# Side-chain variants of a minibinder against immunity protein Imm1

The starting design was a three-helix minibinder of 63 residues, modelled with its third helix lying across strands and loops of the target, immunity protein Imm1 from Pseudonocardiaceae.

Target sequence: MSFTAVWPINDPDDTEAADELTVESPDDVDALLSRLAEPGAGPAVIEHQERPLMDDTEGLLGEPGQTKIPDHDVAAAIHDGYGYLTYADPDHDYSTLAGEAASPEYRSDYVDYPAGAGVSVETLALALKDFLTTAQRPTCVEWQTA

Starting binder sequence: RARLLKLRDYLIQLKPYASPSDAADFQRVIDRINERVDSLSEEELANAIRAVKHLLREYFRRR

In silico complex, binder last:
């Protein structure tokens, strides 16, 4: 079981800065979160390698049926000491964590997390470890429709 | 719709810094989003968003 995480790094000296990690173990989840906590890291776009591919039915990336895309939409971030996670798949509408009331809103260039959606980094780690092993929406956390 | 348009806007921001090949891909996707966003169902919007996020992550990996 593995997932890949890919994210841009906001570096004023390098507009093309980005990073990636292939997560194959629970320790790799902890490593990922340490790197996402580094200044300038944007939300990671996560693709689980054990989930099926589907057709790009709207033909955005090429001819309909020519391009395969993941069947899920997962993004994780660390911001202001809080962990954030969004999730969608064919069985779950787009959702964000139901987190701590004190957690701030986080608006990035491509993913937004509402105020109150942040959890502890430890809780986000548990959620991503669950996702790693099951390829399903984590059940150890609470969700709200985003 | 808002999520897809946010992604479109990000592609617009990235385009000046991308290779000619990537920039052409971004523009094609931008144009398709502009043509379709108001007519897509919720399921079609979700599929479109997955496609654009996949494009973005592949772009990040190639850098």
């Amino acid at each position: 079981m593995s997932f890949t995480a890919v994210w841009p790094i906001n570096d004023p000296d390098d507009t093309e800065a980005a990073d990636e990690l292939t997560v194959e173990s629970p320790d790799d989840v902890d490593a990922l979160l340490s790197r996402l906590a580094e200044p300038g890291a944007g939300p990671a776009v996560i693709e689980h390698q054990e989930r099926p591919l589907m057709d790009d039915t709207e033909g955005l990336l090429g001819e309909p049926g020519q391009t395969k895309i993941p069947d899920h939409d997962v993004a994780a971030a660390i911001h202001d000491g809080y962990g954030y996670l969004t999730y969608a798949d064919p069985d779950h509408d787009y959702s964000t964590l139901a987190g701590e009331a004190a957690s701030p809103e986080y608006r990035s260039d491509y993913v937004d997390y509402p105020a109150g959606a942040g959890v502890s980094v430890e809780t986000l780690a548990l959620a991503l470890k669950d996702f790693l092993t099951t390829a399903q929406r984590p059940t150890c956390v609470e969700w709200q429709t985003a | 719709r808002a999520r897809l348009l946010k992604l479109r806007d990000y592609l617009i921001q990235l385009k000046p810094y991308a290779s000619p090949s990537d920039a052409a891909d971004f523009q094609r996707v931008i144009d398709r989003i502009n043509e379709r966003v108001d007519s897509l169902s919720e399921e079609e919007l979700a599929n479109a968003i997955r496609a654009v996020k996949h494009l973005l992550r592949e772009y990040f990996r190639r850098r």

Helix 3 reached from the target's Leu60 and Ile69 to its strand residues Val45 and Val6. Helix 1 rested against the target's Asp109 and Tyr110, while helix 2 met the target loop running from Asp56 to Gly62. All structures and binding changes described here came from computational prediction, and none was measured.

## Trial 1: I33V

The binder's Ile33, in helix 2, only grazed the target's Leu60. As a result of I33V, predicted affinity held. Valine kept the same marginal contact, suggesting that a slightly smaller hydrophobic side chain served equally well. As with every variant that merely tied, the mutation was not carried forward.

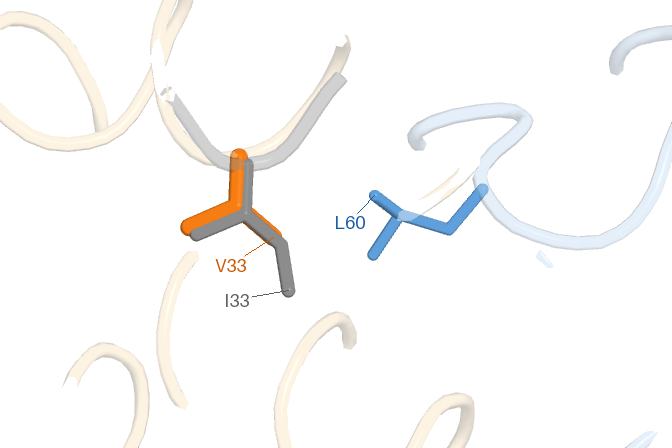
The I33V mutation beside the target's Leu60, with the old side chain in gray, the new one in orange and the target in blue. These views use one predicted model apiece and draw its polar contacts as dashes; only those that persist from model to model count as bonds in the text.

## Trial 2: A48L and R57K

In helix 3, Ala48 lay against the target's Leu60, while Arg57 touched the target's Val6 and Val45, hydrogen-bonded to its Thr4 and formed a salt bridge with its Glu47. The variant carrying A48L and R57K was predicted to be neutral for binding. Leucine additionally reached the target's Glu58, and lysine kept arginine's partners, as might be expected of another long, positive side chain.

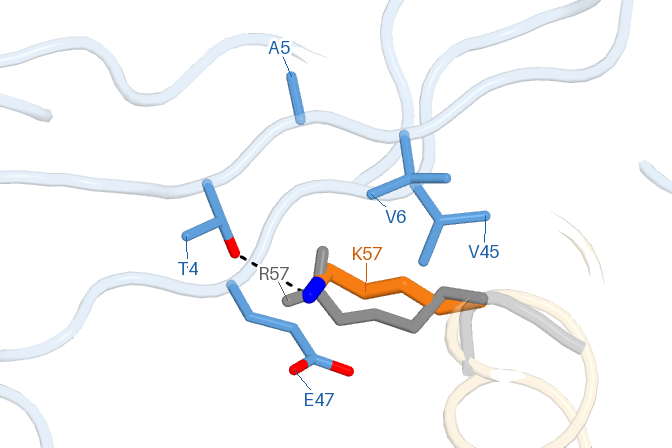
The R57K mutation with the target's Thr4, Ala5, Val6, Val45 and Glu47.

## Trial 3: R36N and R61K

Arg36 in helix 2 hydrogen-bonded to the target backbone at Glu58, and Arg61 in helix 3 touched the target's Val6 and paired with its Glu20. With R36N and R61K in the binder, modelled binding was steady. Asparagine made no lasting contact, and lysine kept Val6 but lost the salt bridge. Neither polar interaction appeared essential in this background.

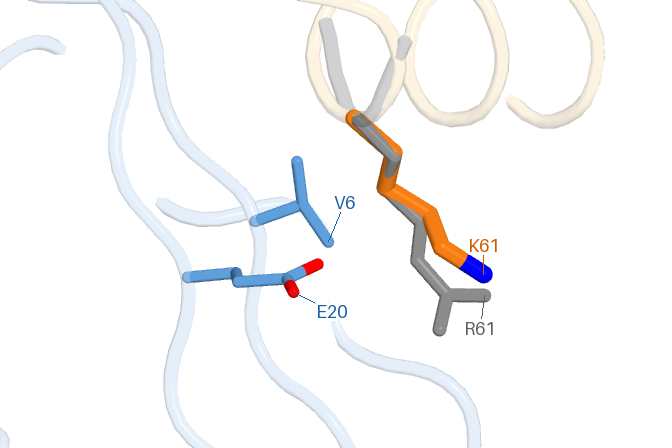
The R61K mutation with the target's Val6 and Glu20.

## Trial 4: E44N

Glu44 in helix 3 sat against the target's Glu58, bringing like charges together. Following E44N, computed affinity was about the same. Asparagine replaced the apparent repulsion with a hydrogen bond to that glutamate, and the contacts did not explain why this brought no benefit.

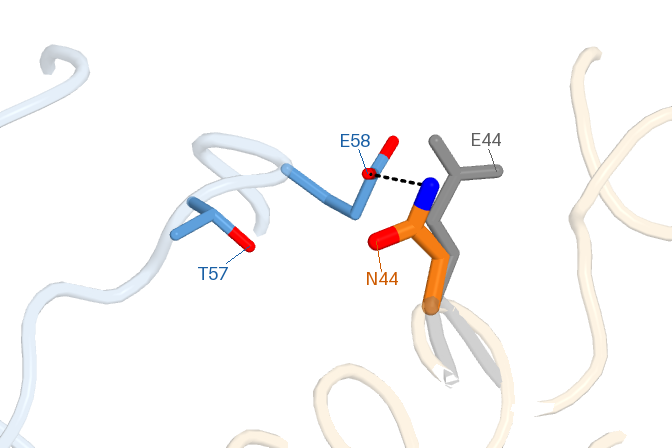
The E44N mutation with the target's Thr57 and Glu58.

## Trial 5: A48V

The binder's Ala48, which rested on the target's Leu60, was next changed alone. The A48V variant was computed to be neutral for binding. Like leucine, valine touched both Glu58 and Leu60 of the target, so the site seemed to accept added hydrophobic bulk without rewarding it.

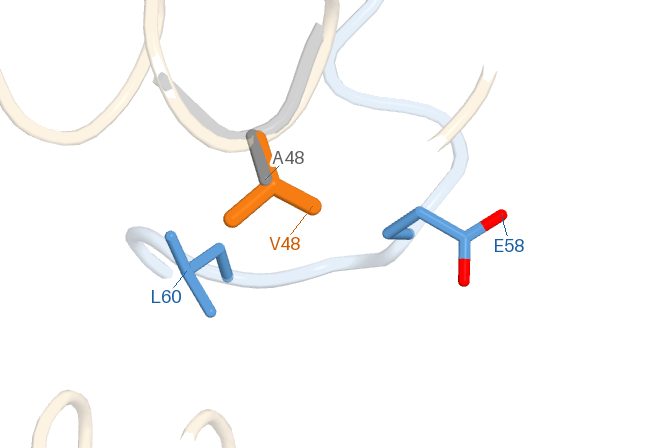
The A48V mutation with the target's Glu58 and Leu60.

## Trial 6: R28H and V29A

In helix 2, Arg28 had no persistent target contact, and Val29 only brushed the target's Leu60 and Leu61. With R28H and V29A in the binder, predicted binding improved, and this variant became the best design so far.

His28 hydrogen-bonded to the target backbone at Gly59 and Gly62, while Ala29 remained peripheral. The binder's Arg32 shifted its backbone bonding to the target's Glu58, Ile33 settled on the target's Leu60, and Asn47 gained a bond to the target's Asp55 backbone. Glycine leaves the main chain accessible, so histidine plausibly helped secure the loop, although this trial alone could not separate the mutations.

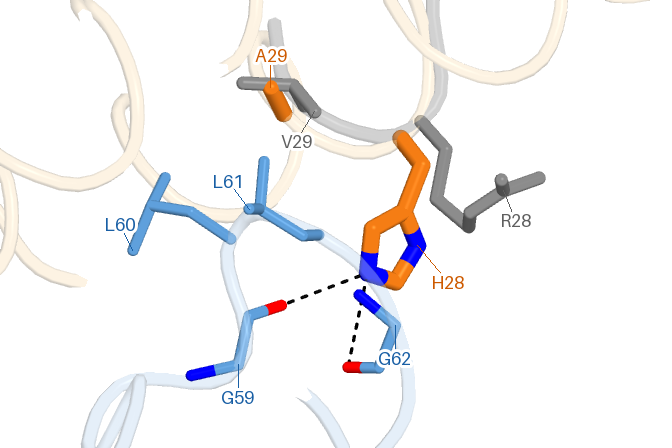
The R28H and V29A mutations with the target's Gly59, Leu60, Leu61 and Gly62.

## Trial 7: A48E

In the new background, the binder's Ala48 still touched the target's Leu60. As a result of A48E, predicted affinity decreased, and alanine was retained. Glutamate lay close to the target's Asp56 and Glu58, and the binder's Asn47 lost its bonds to the target backbone at Asp55 and Thr57. Because leucine and valine had been tolerated, charge repulsion was a likelier cause than size.

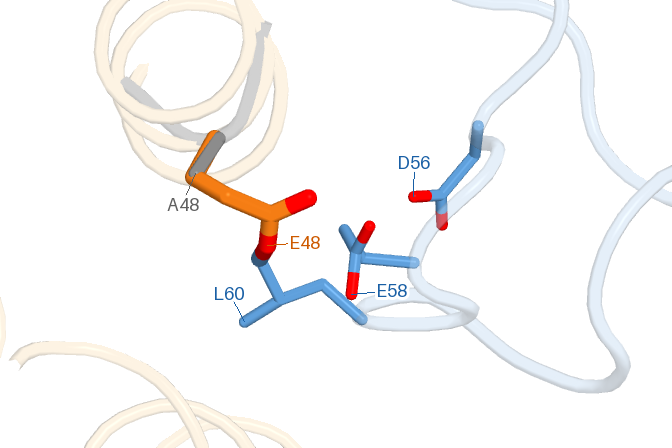
The A48E mutation with the target's Asp56, Glu58 and Leu60.

## Trial 8: I49K

Ile49 in helix 3 made only glancing contact with the target's Asp73. The I49K variant was modelled as neutral for binding. Lysine stayed equally marginal and formed no salt bridge, suggesting that an opposite charge offered little without a suitable geometry.

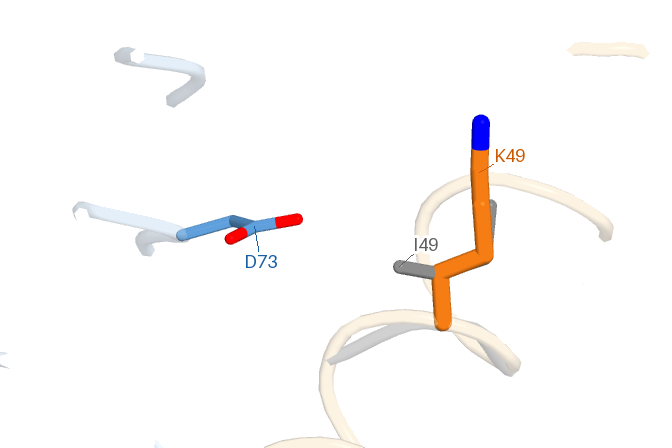
The I49K mutation with the target's Asp73.

## Trial 9: K53M

Lys53 in helix 3 lay against the target's Val45 and formed a salt bridge with its Asp73. With K53M in the binder, computed binding improved, and the mutation joined the best design so far. Methionine kept the valine contact and gave up the aspartate. An uncharged chain probably suited this partly hydrophobic site, since stripping water from a lysine can cost more than its salt bridge returns.

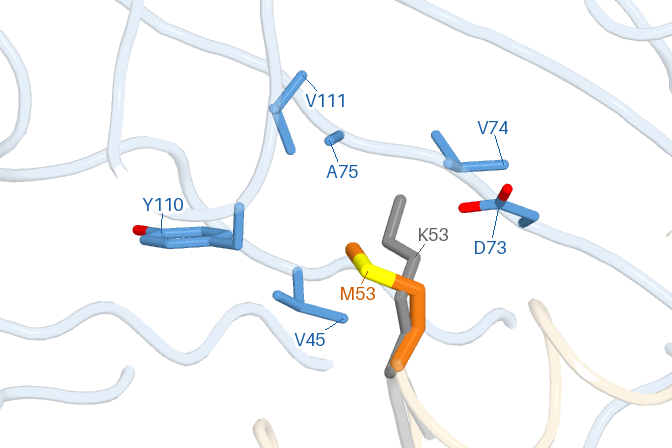
The K53M mutation with the target's Val45, Asp73, Val74, Ala75, Tyr110 and Val111.

## Trial 10: R57A

One helical turn along, the binder's Arg57 touched the target's Val6 and Val45 and made polar interactions with its Thr4 and Glu47. As a result of R57A, predicted affinity increased, and this mutation was also carried forward.

Alanine touched only the target's Val45. Elsewhere, the binder's Tyr17, Arg50 and Leu56 gained contacts with the target's Thr15, Asp89 backbone and Tyr110, respectively. Removing a long, charged side chain may have let the helix seat better. That reading fitted the neutral variant containing R57K, which had preserved the charge and most of the length.

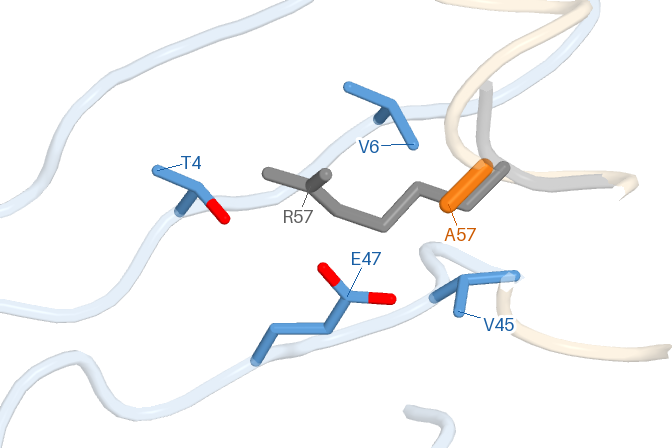
The R57A mutation with the target's Thr4, Val6, Val45 and Glu47.

## Trial 11: A29V

The binder's Ala29, which skimmed the target's Leu60, was returned to valine. The A29V variant was predicted to be neutral for binding, so alanine stayed. Valine made fuller contact with that leucine, while the binder's Ile33 lost it and His28 released the target's Gly62. Tolerance of this reversal pointed to R28H as the main contributor in trial 6, although the background had since changed.

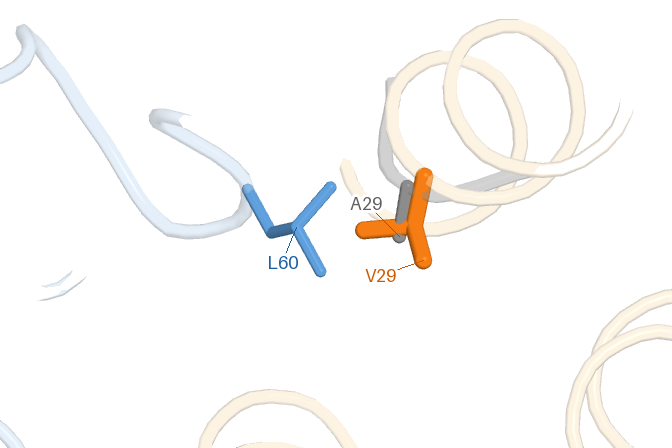
The A29V mutation with the target's Leu60.

## Trial 12: Y10V and A51W

Tyr10 in helix 1 lay against the target's Asp109 and Tyr110, and Ala51 in helix 3 against the target's Leu60 and Ile69. With Y10V and A51W in the binder, modelled binding worsened greatly. Valine lost the target's Tyr110, tryptophan met the target's Leu61 and Ile69, and the hydrogen bonds from helix 2 to the loop rearranged. The large indole may have displaced the loop, but either mutation could have contributed.

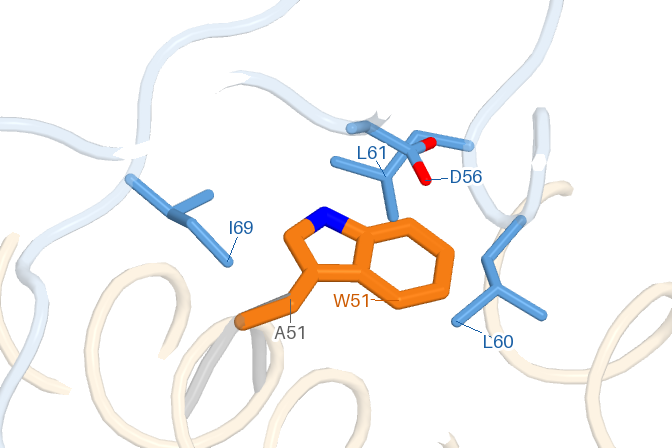
The A51W mutation with the target's Asp56, Leu60, Leu61 and Ile69.

## Trial 13: Y10V

The binder's Tyr10, which touched the target's Asp109 and Tyr110, was then replaced alone. As a result of Y10V, computed affinity decreased. Valine reached only the aspartate, suggesting that contact between the aromatic side chains mattered. The decline was smaller than in trial 12, implying that A51W had imposed a further penalty.

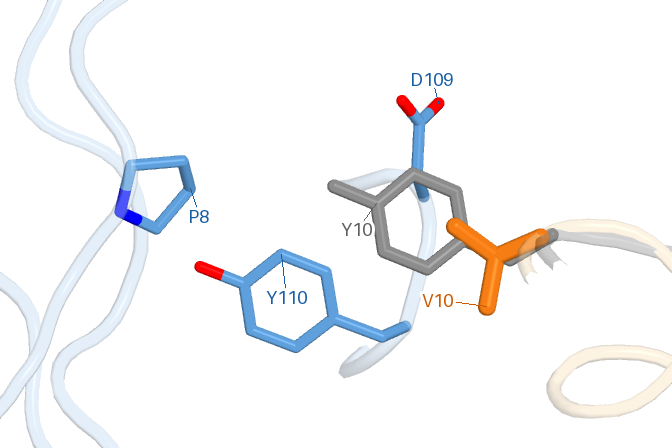
The Y10V mutation with the target's Pro8, Asp109 and Tyr110.

## Trial 14: R36F

In the best design so far, Arg36 formed a salt bridge with the target's Glu58. The R36F variant was predicted to destabilize binding. Phenylalanine pressed against the target's Glu58 and Leu60, and the binder's Asn47 lost its hydrogen bonds to the target's Asp55 and Thr57. Since asparagine had been tolerated at position 36 in an earlier double mutant, disturbance of the loop by the ring may have mattered alongside the lost charge.

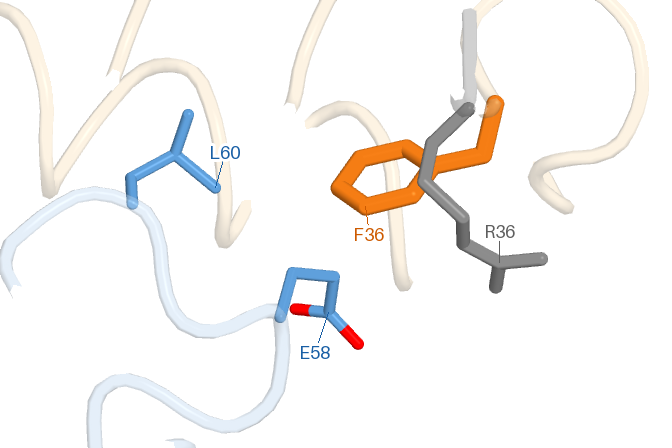
The R36F mutation with the target's Glu58 and Leu60.

## Trial 15: R3M and F60T

Arg3 in helix 1 paired with the target's Asp73 and touched its Tyr94, while Phe60 in helix 3 covered the target's Val6, Trp7, Pro8 and Tyr110. With R3M and F60T in the binder, predicted binding worsened. Methionine kept the tyrosine contact without the salt bridge, and neither Thr60 nor Leu56 of the binder reached the target's Tyr110. Lost charge pairing and reduced hydrophobic coverage were both plausible causes and could not be separated.

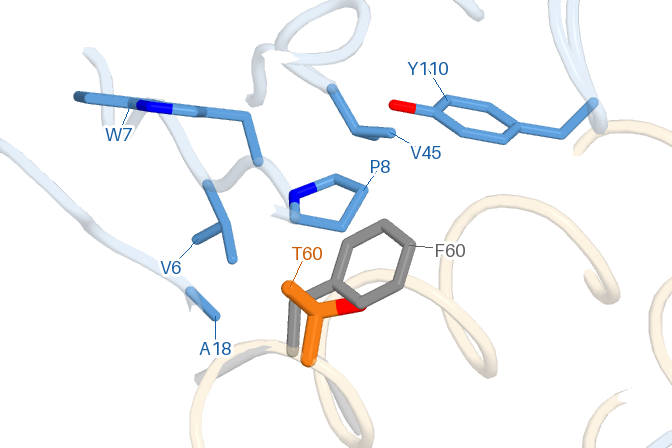
The F60T mutation with the target's Val6, Trp7, Pro8, Ala18, Val45 and Tyr110.

## Trial 16: I33K

The binder's Ile33 rested on the target's Leu60. As a result of I33K, predicted affinity fell sharply. Lysine still touched the leucine, but the binder's Leu40 lost contact with the target's Glu58. These changes hardly accounted for so large a loss. Given the earlier tolerance of valine, the likely cost was placing a charge in a hydrophobic environment.

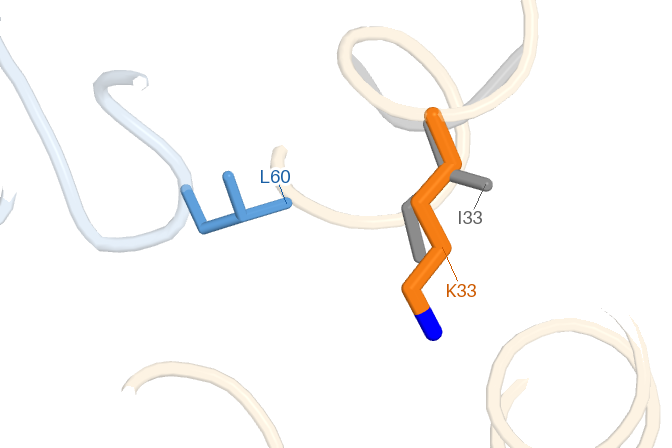
The I33K mutation with the target's Leu60.

## Trial 17: R32H

Arg32 in helix 2 held the target's Glu58 through a salt bridge and a backbone hydrogen bond. The R32H variant was computed to be destabilizing for binding. Histidine only brushed the loop, and the binder's Leu40 and Asn47 also lost contacts there. A shorter, mostly neutral side chain apparently could not replace arginine's reach and charge.

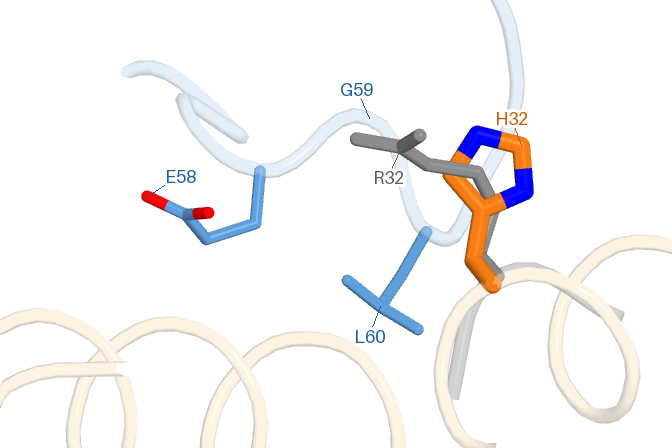
The R32H mutation with the target's Glu58, Gly59 and Leu60.

## Trial 18: R63D

The binder's terminal Arg63 hydrogen-bonded to the target backbone at Thr15 and Glu16 and touched the target's Ala18. With R63D in the binder, modelled binding worsened. Aspartate made no sustained contact, probably because it was short, could not donate the same hydrogen bonds and faced an acidic stretch of the target.

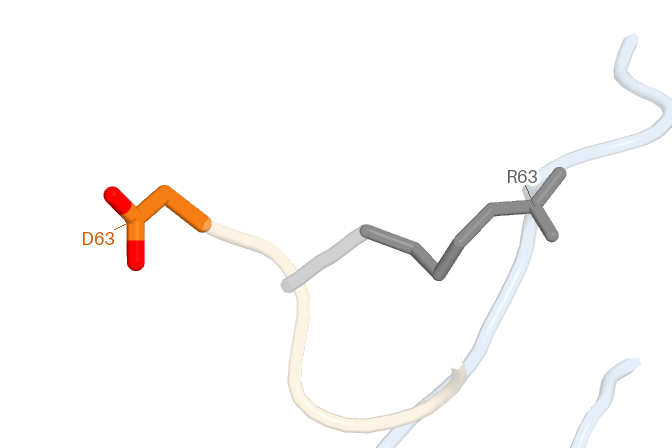
The R63D mutation, with the old binder laid onto the new pose and no target residue close enough to be drawn.

## The final design and the preferences of Imm1

The best design overall was that of trial 10, carrying R28H, V29A, K53M and R57A. It was predicted to bind far better than the starting design, and its interface was modelled with confidence.

Final binder sequence: RARLLKLRDYLIQLKPYASPSDAADFQHAIDRINERVDSLSEEELANAIRAVMHLLAEYFRRR

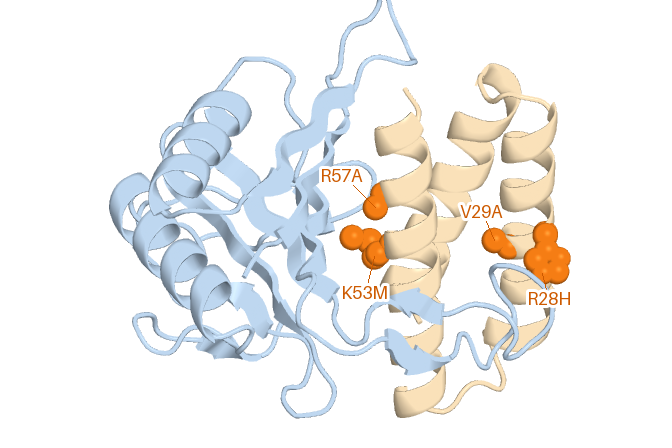
The whole final complex, with the target in pale blue, the binder in pale orange and the side chains that differ from the start as orange spheres.

Opposite the target's Val45, the predictions favored uncharged binder residues, methionine at position 53 and alanine at 57, even at the expense of salt bridges. Beside the target's Tyr110 they favored an aromatic residue at position 10. They also supported keeping the binder's Arg3 and Phe60, although these were tested only together, and preferred a long, positive hydrogen-bond donor to aspartate at position 63.

Along the target's loop from Asp56 to Gly62, the predictions favored a binder with histidine at position 28 to bond to the backbone, arginine at 32 to pair with the target's Glu58, and a hydrophobic residue at 33 against the target's Leu60. Several poorer variants lost the hydrogen bonds of the binder's Asn47, suggesting that these were worth preserving, though that residue was never mutated. In the same region, the predictions argued against lysine at binder position 33, phenylalanine at 36, a negative charge at 48 and, by inference from the double mutant, a bulky side chain at 51.